# Minibinder designs against a Telluria group DUF1579 protein

The target is a DUF1579 domain-containing protein from the Telluria group, possibly just one domain of it.

Target sequence: MAAVPQAGLAADAPAAAARLAPLAFLAGHCWRGDMPGGKASDTHCYEWVYGGHYLRDRHVVRAPGRPDYEGETLYFYDHGRQQIAYIYYENAGGIGRGLALGEGEGERLVFPEAEFVSASGGKLAYRATWQRIGDAAYEASNEIKRDGQWHSEFKMRLNKVAP

Starting binder sequence: SIDDEVLKALIEDVLYMLSGPGQLSFMMAYAAQLSGYTTDDDELKKMIREVKPDVSEEKLEEALSLVLKFIKIFKGPD

Modelled complex:
């Protein structure tokens, strides 16, 4: 399946994109998850940037009558750690960062424990797993830490949509 | 108020998560919009019951705990 947004020029992909191969199926596409009943949506659009050294996920959470919540993740190969890493930031000023562990064509991605820190200094420890569902969807499963224990499983299926 | 509408949306998402899979990004989105909101546990319990009148006491306490956690993320240090 095309990890390249525009064409079948996959043979010319940069070497950095090869190190991000487990994420490549996302590139050039938008992916949307919906709240049941259609009251809110979360749309993630992925694009290779900076010569293919970074994969950028821009996402918007929309609900009728409410301000958009916007965030961006940059995925990159951390050469010092020899692992895929990311930094996330969102329009209330918060920052999250961590690692992404995956192999092959991204059938499964594991995001070990990481910390989101809001602009006000509030903290949320989280971990996640993404499960690829063919070429048209993936499922993101998240847990948060409360009182030192992992609680609350969050799942959202994101379906490929037109940009 | 707009804050009340946003808080009810967060409550709805938390209650949905407790009966099935939740969606973290929606909860973060709503909680970010409540950064200046102050809350009273008793008032919050009333609002949870307004959203779901038949909620059990066990799920009420669980929902309260989660709503407070998400609001606290964006409220900042005491």
């Amino acid at each position: 399946m095309a990890a390249v947004p525009q064409a079948g020029l996959a043979a010319d992909a940069p070497a950095a994109a090869a190190r991000l191969a487990p994420l490549a199926f996302l590139a050039g596409h938008c992916w949307r998850g919906d709240m049941p009943g259609g009251k809110a949506s979360d749309t993630h659009c992925y694009e290779w940037v900076y010569g293919g050294h970074y994969l950028r996920d821009r996402h918007v959470v929309r609900a009728p009558g409410r301000p958009d919540y916007e965030g961006e993740t940059l995925y990159f190969y951390d050469h010092g750690r020899q692992q895929i890493a990311y930094i996330y930031y969102e329009n209330a000023g918060g920052i999250g960062r961590g690692l992404a562990l995956g192999e092959g064509e991204g059938e499964r991605l594991v995001f070990p424990e990481a910390e989101f820190v809001s602009a006000s200094g509030g903290k949320l420890a989280y971990r996640a797993t993404w499960q690829r569902i063919g070429d048209a969807a993936y499922e993101a499963s998240n847990e948060i830490k409360r009182d030192g224990q992992w609680h609350s499983e969050f799942k959202m299926r994101l379906n490929k949509v037109a940009p | 108020s707009i804050d009340d509408e946003v808080l009810k949306a967060l409550i709805e998402d938390v209650l949905y998560m407790l009966s099935g899979p939740g969606q973290l990004s929606f909860m973060m989105a709503y909680a970010a919009q409540l950064s200046g909101y102050t809350t009273d546990d008793d008032e919050l319990k009333k609002m949870i019951r307004e959203v779901k009148p038949d909620v059990s006491e066990e799920k009420l306490e669980e929902a309260l705990s989660l709503v407070l956690k998400f609001i606290k993320i964006f409220k900042g240090p005491d």

All structures and binding effects here are computed estimates that still await experimental confirmation.

## Design 1: Y16N

Tyr16, in the binder's first helix, rests against the target's Pro36. Y16N is expected to improve binding, and this design becomes the current lead.

Asn16 has no lasting contact with the target, while binder Glu62 gains a salt bridge to target Arg146. The ring appears dispensable, though the local contacts do not explain the gain.

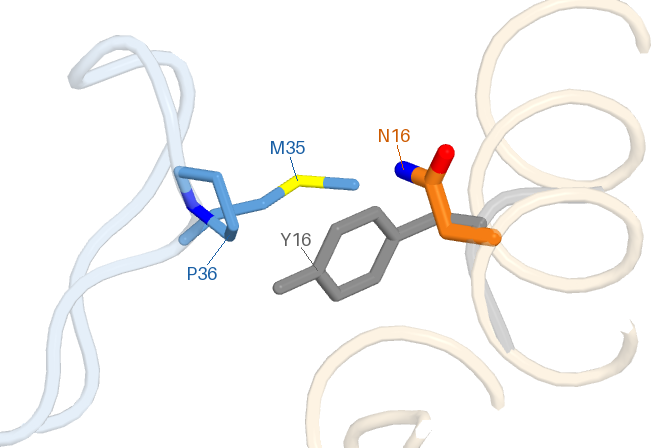
Y16N near target Met35 and Pro36, with the old side chain in gray, the new one in orange and target residues in blue. The close-ups each come from a single predicted structure, whose polar contacts are dashed; only those that persist from model to model count as bonds in the text.

## Design 2: F26N

Phe26, in the binder's second helix, sits among target Asp34, Met35, Ala40, Ser41, Asp42, Val61 and Met156. The F26N variant is predicted to lose a great deal of affinity, so the lead stands.

The binder can no longer be placed reliably on the target. A small polar amide probably cannot fill the space that the ring occupies.

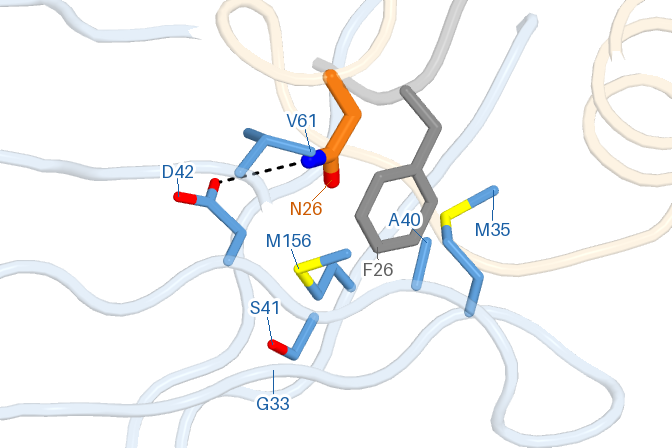
F26N among target Met35, Ala40, Asp42, Val61 and Met156.

## Design 3: Y30F/K69L

Binder Tyr30, in the second helix, lies against target Arg66 and hydrogen-bonds to it. Binder Lys69, in the fourth helix, touches target Ile144 and Arg146 and hydrogen-bonds to the backbone of Lys145. With Y30F/K69L introduced, the computed affinity rises, and both replacements are carried forward.

Phe30 now meets target Met35 and Ala63. Leu69 keeps the contact with Arg146, which gains a hydrogen bond from binder Ser65. Losing the hydroxyl may suit the ring's nonpolar neighbors, and losing the lysine may ease repulsion with Arg146, but the two effects cannot be separated.

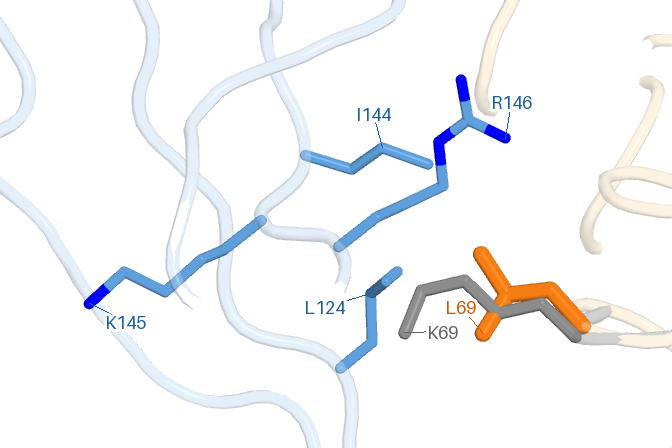
K69L beside target Ile144, Lys145 and Arg146.

## Design 4: E5D/L24M

Binder Glu5, in the first helix, forms a backbone hydrogen bond with target Arg66. Binder Leu24, in the second, contacts target Leu124, Asn142 and Phe154. E5D/L24M is expected to leave binding about as it is, and the lead is unchanged.

Asp5 only grazes Arg66, while Met24 keeps the leucine's partners and adds Tyr126 and Ile144. The patch seems to accept a flexible hydrophobic chain, although a gain and a loss could be cancelling.

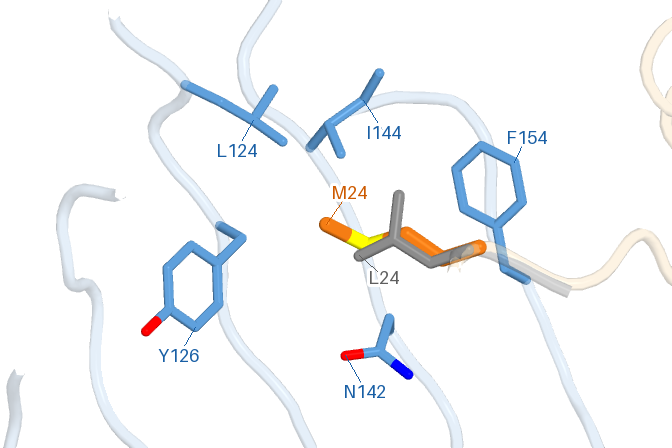
L24M among target Leu124, Tyr126, Asn142, Ile144 and Phe154.

## Design 5: F70R

Phe70, in the binder's fourth helix, lies against target Ile144 and Phe154. The F70R variant loses much of its predicted affinity and is set aside.

No dependable bound arrangement emerges. Arginine likely fares badly because it puts a charge on a hydrophobic surface, in the same region as target Arg146.

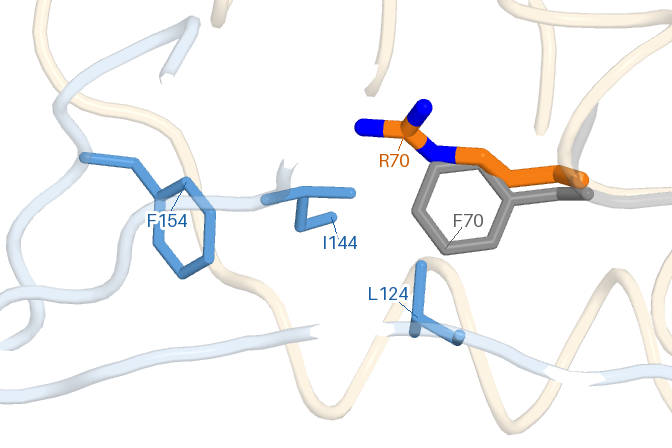
F70R near target Leu124, Ile144 and Phe154.

## Design 6: M27W/K75I

Binder Met27, in the second helix, contacts target Phe154, and binder Lys75, in the fourth, just brushes Ser120. With M27W/K75I introduced, the modelled affinity falls, and neither replacement is kept.

Both new side chains have the same partners as before. The bulky indole may crowd its surroundings, or isoleucine may suit an edge position poorly; the contacts do not settle which.

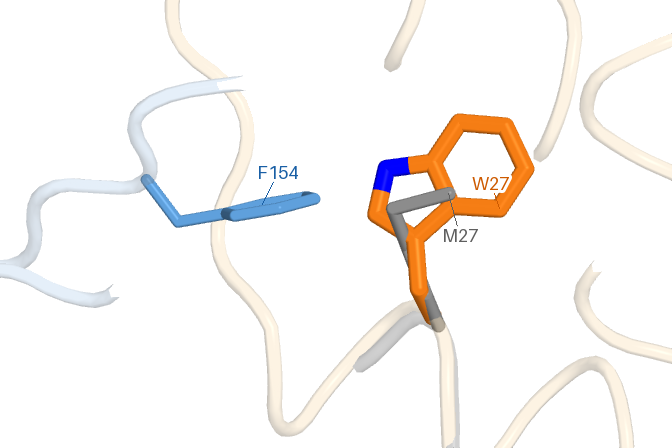
M27W beside target Phe154.

## Design 7: F74L

Phe74, in the binder's fourth helix, packs against target Phe116 and Ser118 and has a backbone hydrogen bond with Ser120. F74L is expected to weaken binding, so the lead stays.

Leu74 retains only the hydrogen bond, and binder Phe70 loses touch with target Phe154. Leucine probably lacks the reach and flat face needed to cover this patch.

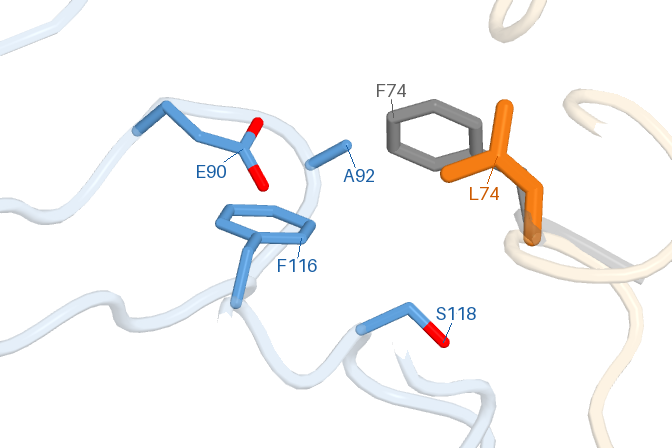
F74L near target Ala92, Phe116 and Ser118.

## Design 8: G22Y/K75T

Gly22, in the loop before the binder's second helix, makes a backbone-to-backbone hydrogen bond with target Lys155. Binder Lys75 lies at the fringe of target Ser120. The G22Y/K75T variant is predicted to lose affinity and is dropped.

Tyr22 keeps the bond and reaches target Met35, which binder Phe30 no longer touches. Thr75 stays peripheral. The loop may need glycine's flexibility, but both weaker pairs also remove Lys75, so that loss could contribute.

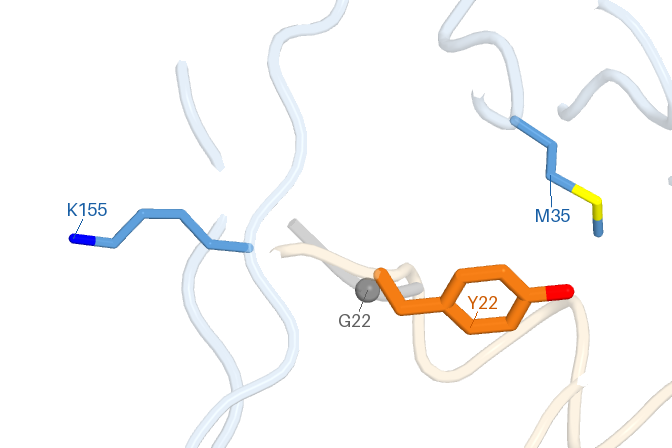
G22Y near target Met35 and Lys155.

## Design 9: A32I/F74H

Ala32, in the binder's second helix, touches target Tyr69, while binder Phe74 covers target Phe116 and Ser118. With A32I/F74H introduced, the predicted affinity holds about steady, and the lead remains.

Ile32 keeps Tyr69 and adds target Ala92. His74, like leucine, holds only the backbone bond with Ser120. Extra packing at position 32 may offset the loss at 74, though neither replacement is tested alone.

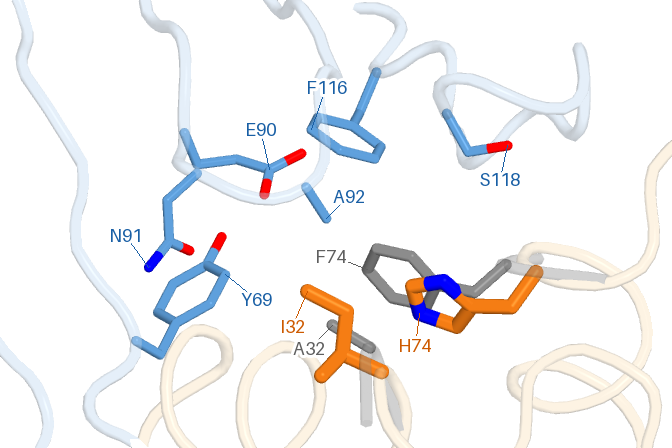
A32I/F74H near target Tyr69, Ala92, Phe116 and Ser118.

## Design 10: E12I

Glu12, in the binder's first helix, forms a salt bridge with target Lys39. E12I is expected to make little difference to binding and is not adopted.

Ile12 finds no stable partner, while binder Pro21 gains contact with target Phe154 and Lys155. The salt bridge may be worth little because water competes for both charges, or the loop contacts may compensate.

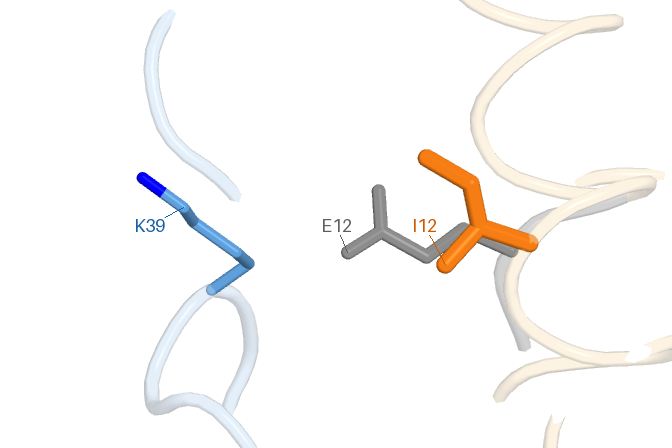
E12I near target Lys39.

## Design 11: F26D/F74S

Binder Phe26 fills the site lined by target Met35, Val61 and Met156, and binder Phe74 lies on target Phe116 and Ser118. The F26D/F74S variant has lower computed affinity, leaving the lead in place.

Asp26 touches only Met35 and Val61, and Ser74 keeps just its backbone bond. Lost aromatic packing is the likely cost, perhaps worsened by a negative charge near target Asp34 and Asp42. The contacts do not explain why the drop is milder than for F26N alone.

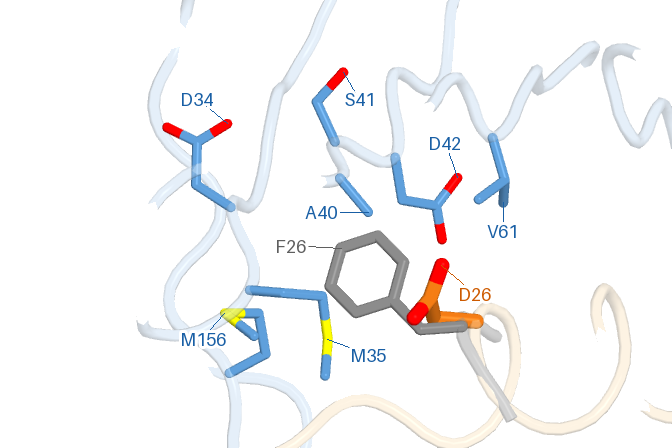
F26D among target Asp34, Met35, Asp42, Val61 and Met156.

## Design 12: A29V

Ala29, in the binder's second helix, sits against target Val61 and Tyr69. With A29V introduced, the modelled affinity falls sharply, and alanine is retained.

Val29 has the same partners, but binder Ala32 loses contact with Tyr69. The gap is probably too tight for a branched side chain, and valine is also less favorable in helices.

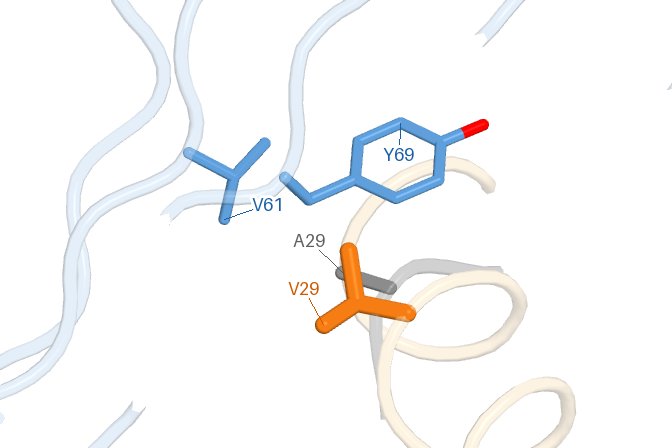
A29V against target Val61 and Tyr69.

## Design 13: Q33W

Gln33, in the binder's second helix, hydrogen-bonds to the backbone of target Pro67. Q33W is expected to weaken binding and is not carried forward.

Trp33 leans on Pro67 without that bond, and binder Phe70 loses contact with target Phe154. The bulky ring may shift the binder without repaying the lost polar interaction.

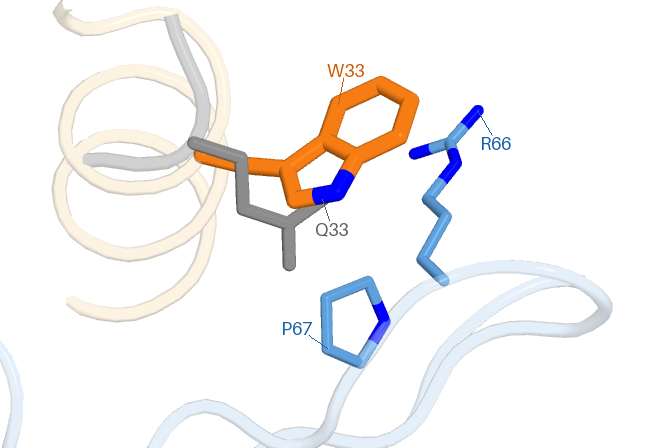
Q33W beside target Arg66 and Pro67.

## Design 14: Q23N

Gln23, in the binder's loop before the second helix, contacts target Met156. The Q23N variant gains predicted affinity and becomes the current lead.

Asn23 keeps Met156 and adds a hydrogen bond to target Asp42, while binder Leu24 reaches target Tyr126. The shorter side chain appears to place its amide at a better distance from the carboxylate.

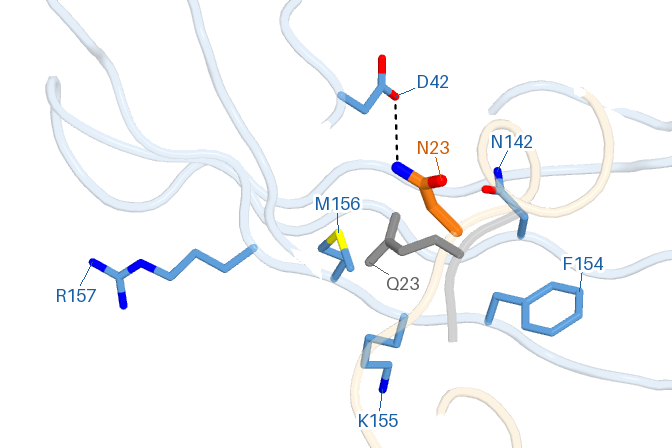
Q23N near target Asp42, Lys155 and Met156.

## Design 15: P21E

Pro21, in the same binder loop, rests on target Pro36. With P21E introduced, the computed affinity rises, making this the current lead.

Glu21 only skims target Pro36, Phe154 and Lys155. Elsewhere, binder Val6, Asn16 and Met17 gain contacts with target Arg66, Pro36 and Ile144, respectively. Removing proline may let the loop and first helix settle differently. Attraction to Lys155 is plausible, but no salt bridge appears.

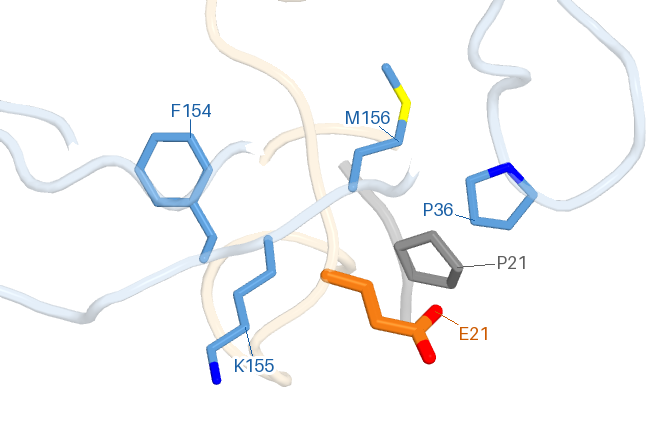
P21E near target Pro36, Phe154 and Lys155.

## Design 16: M17Y/I73V

Binder Met17, in the first helix, touches target Ile144 and Phe154. Binder Ile73, in the fourth, contacts target Phe116 and Leu124 and has a backbone hydrogen bond with Ser118. M17Y/I73V is expected to weaken binding, so the lead is kept.

Val73 preserves its partners, while Tyr17 trades Ile144 for Ser152 and Glu153. Binder Gly20 and Gly22 both lose their backbone bonds to target Lys155. The larger ring may displace the loop, though the smaller valine could also contribute.

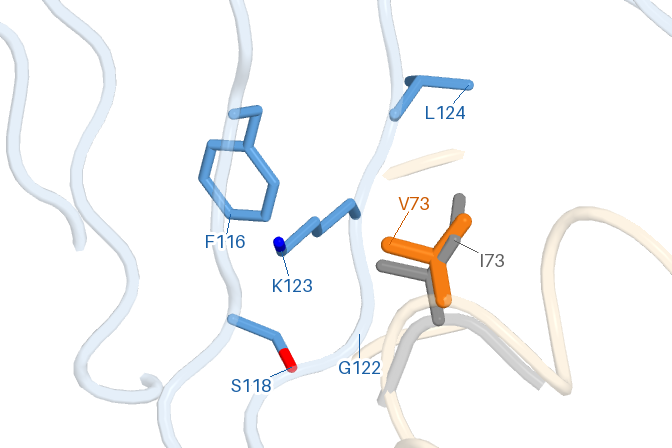
I73V beside target Phe116, Ser118 and Leu124.

## The final lead and what the target favors

The best design overall is Design 15, which carries Y16N/P21E/Q23N/Y30F/K69L. It is predicted to bind far better than the starting binder, with a confidently modelled interface.

Final binder sequence: SIDDEVLKALIEDVLNMLSGEGNLSFMMAFAAQLSGYTTDDDELKKMIREVKPDVSEEKLEEALSLVLLFIKIFKGPD

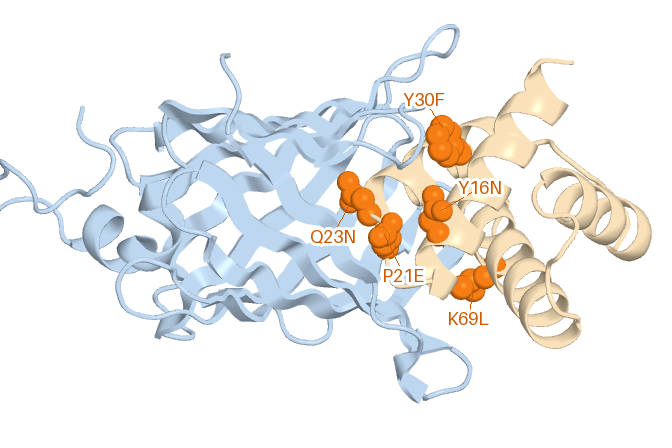
The final complex, with the target in pale blue, the binder in pale orange and side chains that differ from the start as orange spheres.

The predictions favor a hydrophobic center supplied by the binder's second and fourth helices. Phe26 fills the site around target Met35, Val61 and Met156, Phe70 lies on target Ile144, and Phe74 covers target Phe116 and Ser118. Binder position 29 needs to stay small against target Val61 and Tyr69, whereas position 24 appears to accept leucine or methionine.

In the binder loop, the predictions favor a short amide at 23 to bond with target Asp42, glutamate over proline at 21, and preserved backbone pairing with target Lys155. Toward the edges, asparagine is preferred to tyrosine at binder position 16, Phe30 and Leu69 are favored as a pair, and the Glu12 salt bridge seems optional.

The clearest things to avoid, by these predictions, are a small polar residue at binder position 26, a positive charge at 70 and a branched side chain at 29. Larger aromatics at 17, 22, 27 and 33 all occur in designs predicted to bind more weakly, although only Q33W is tested alone.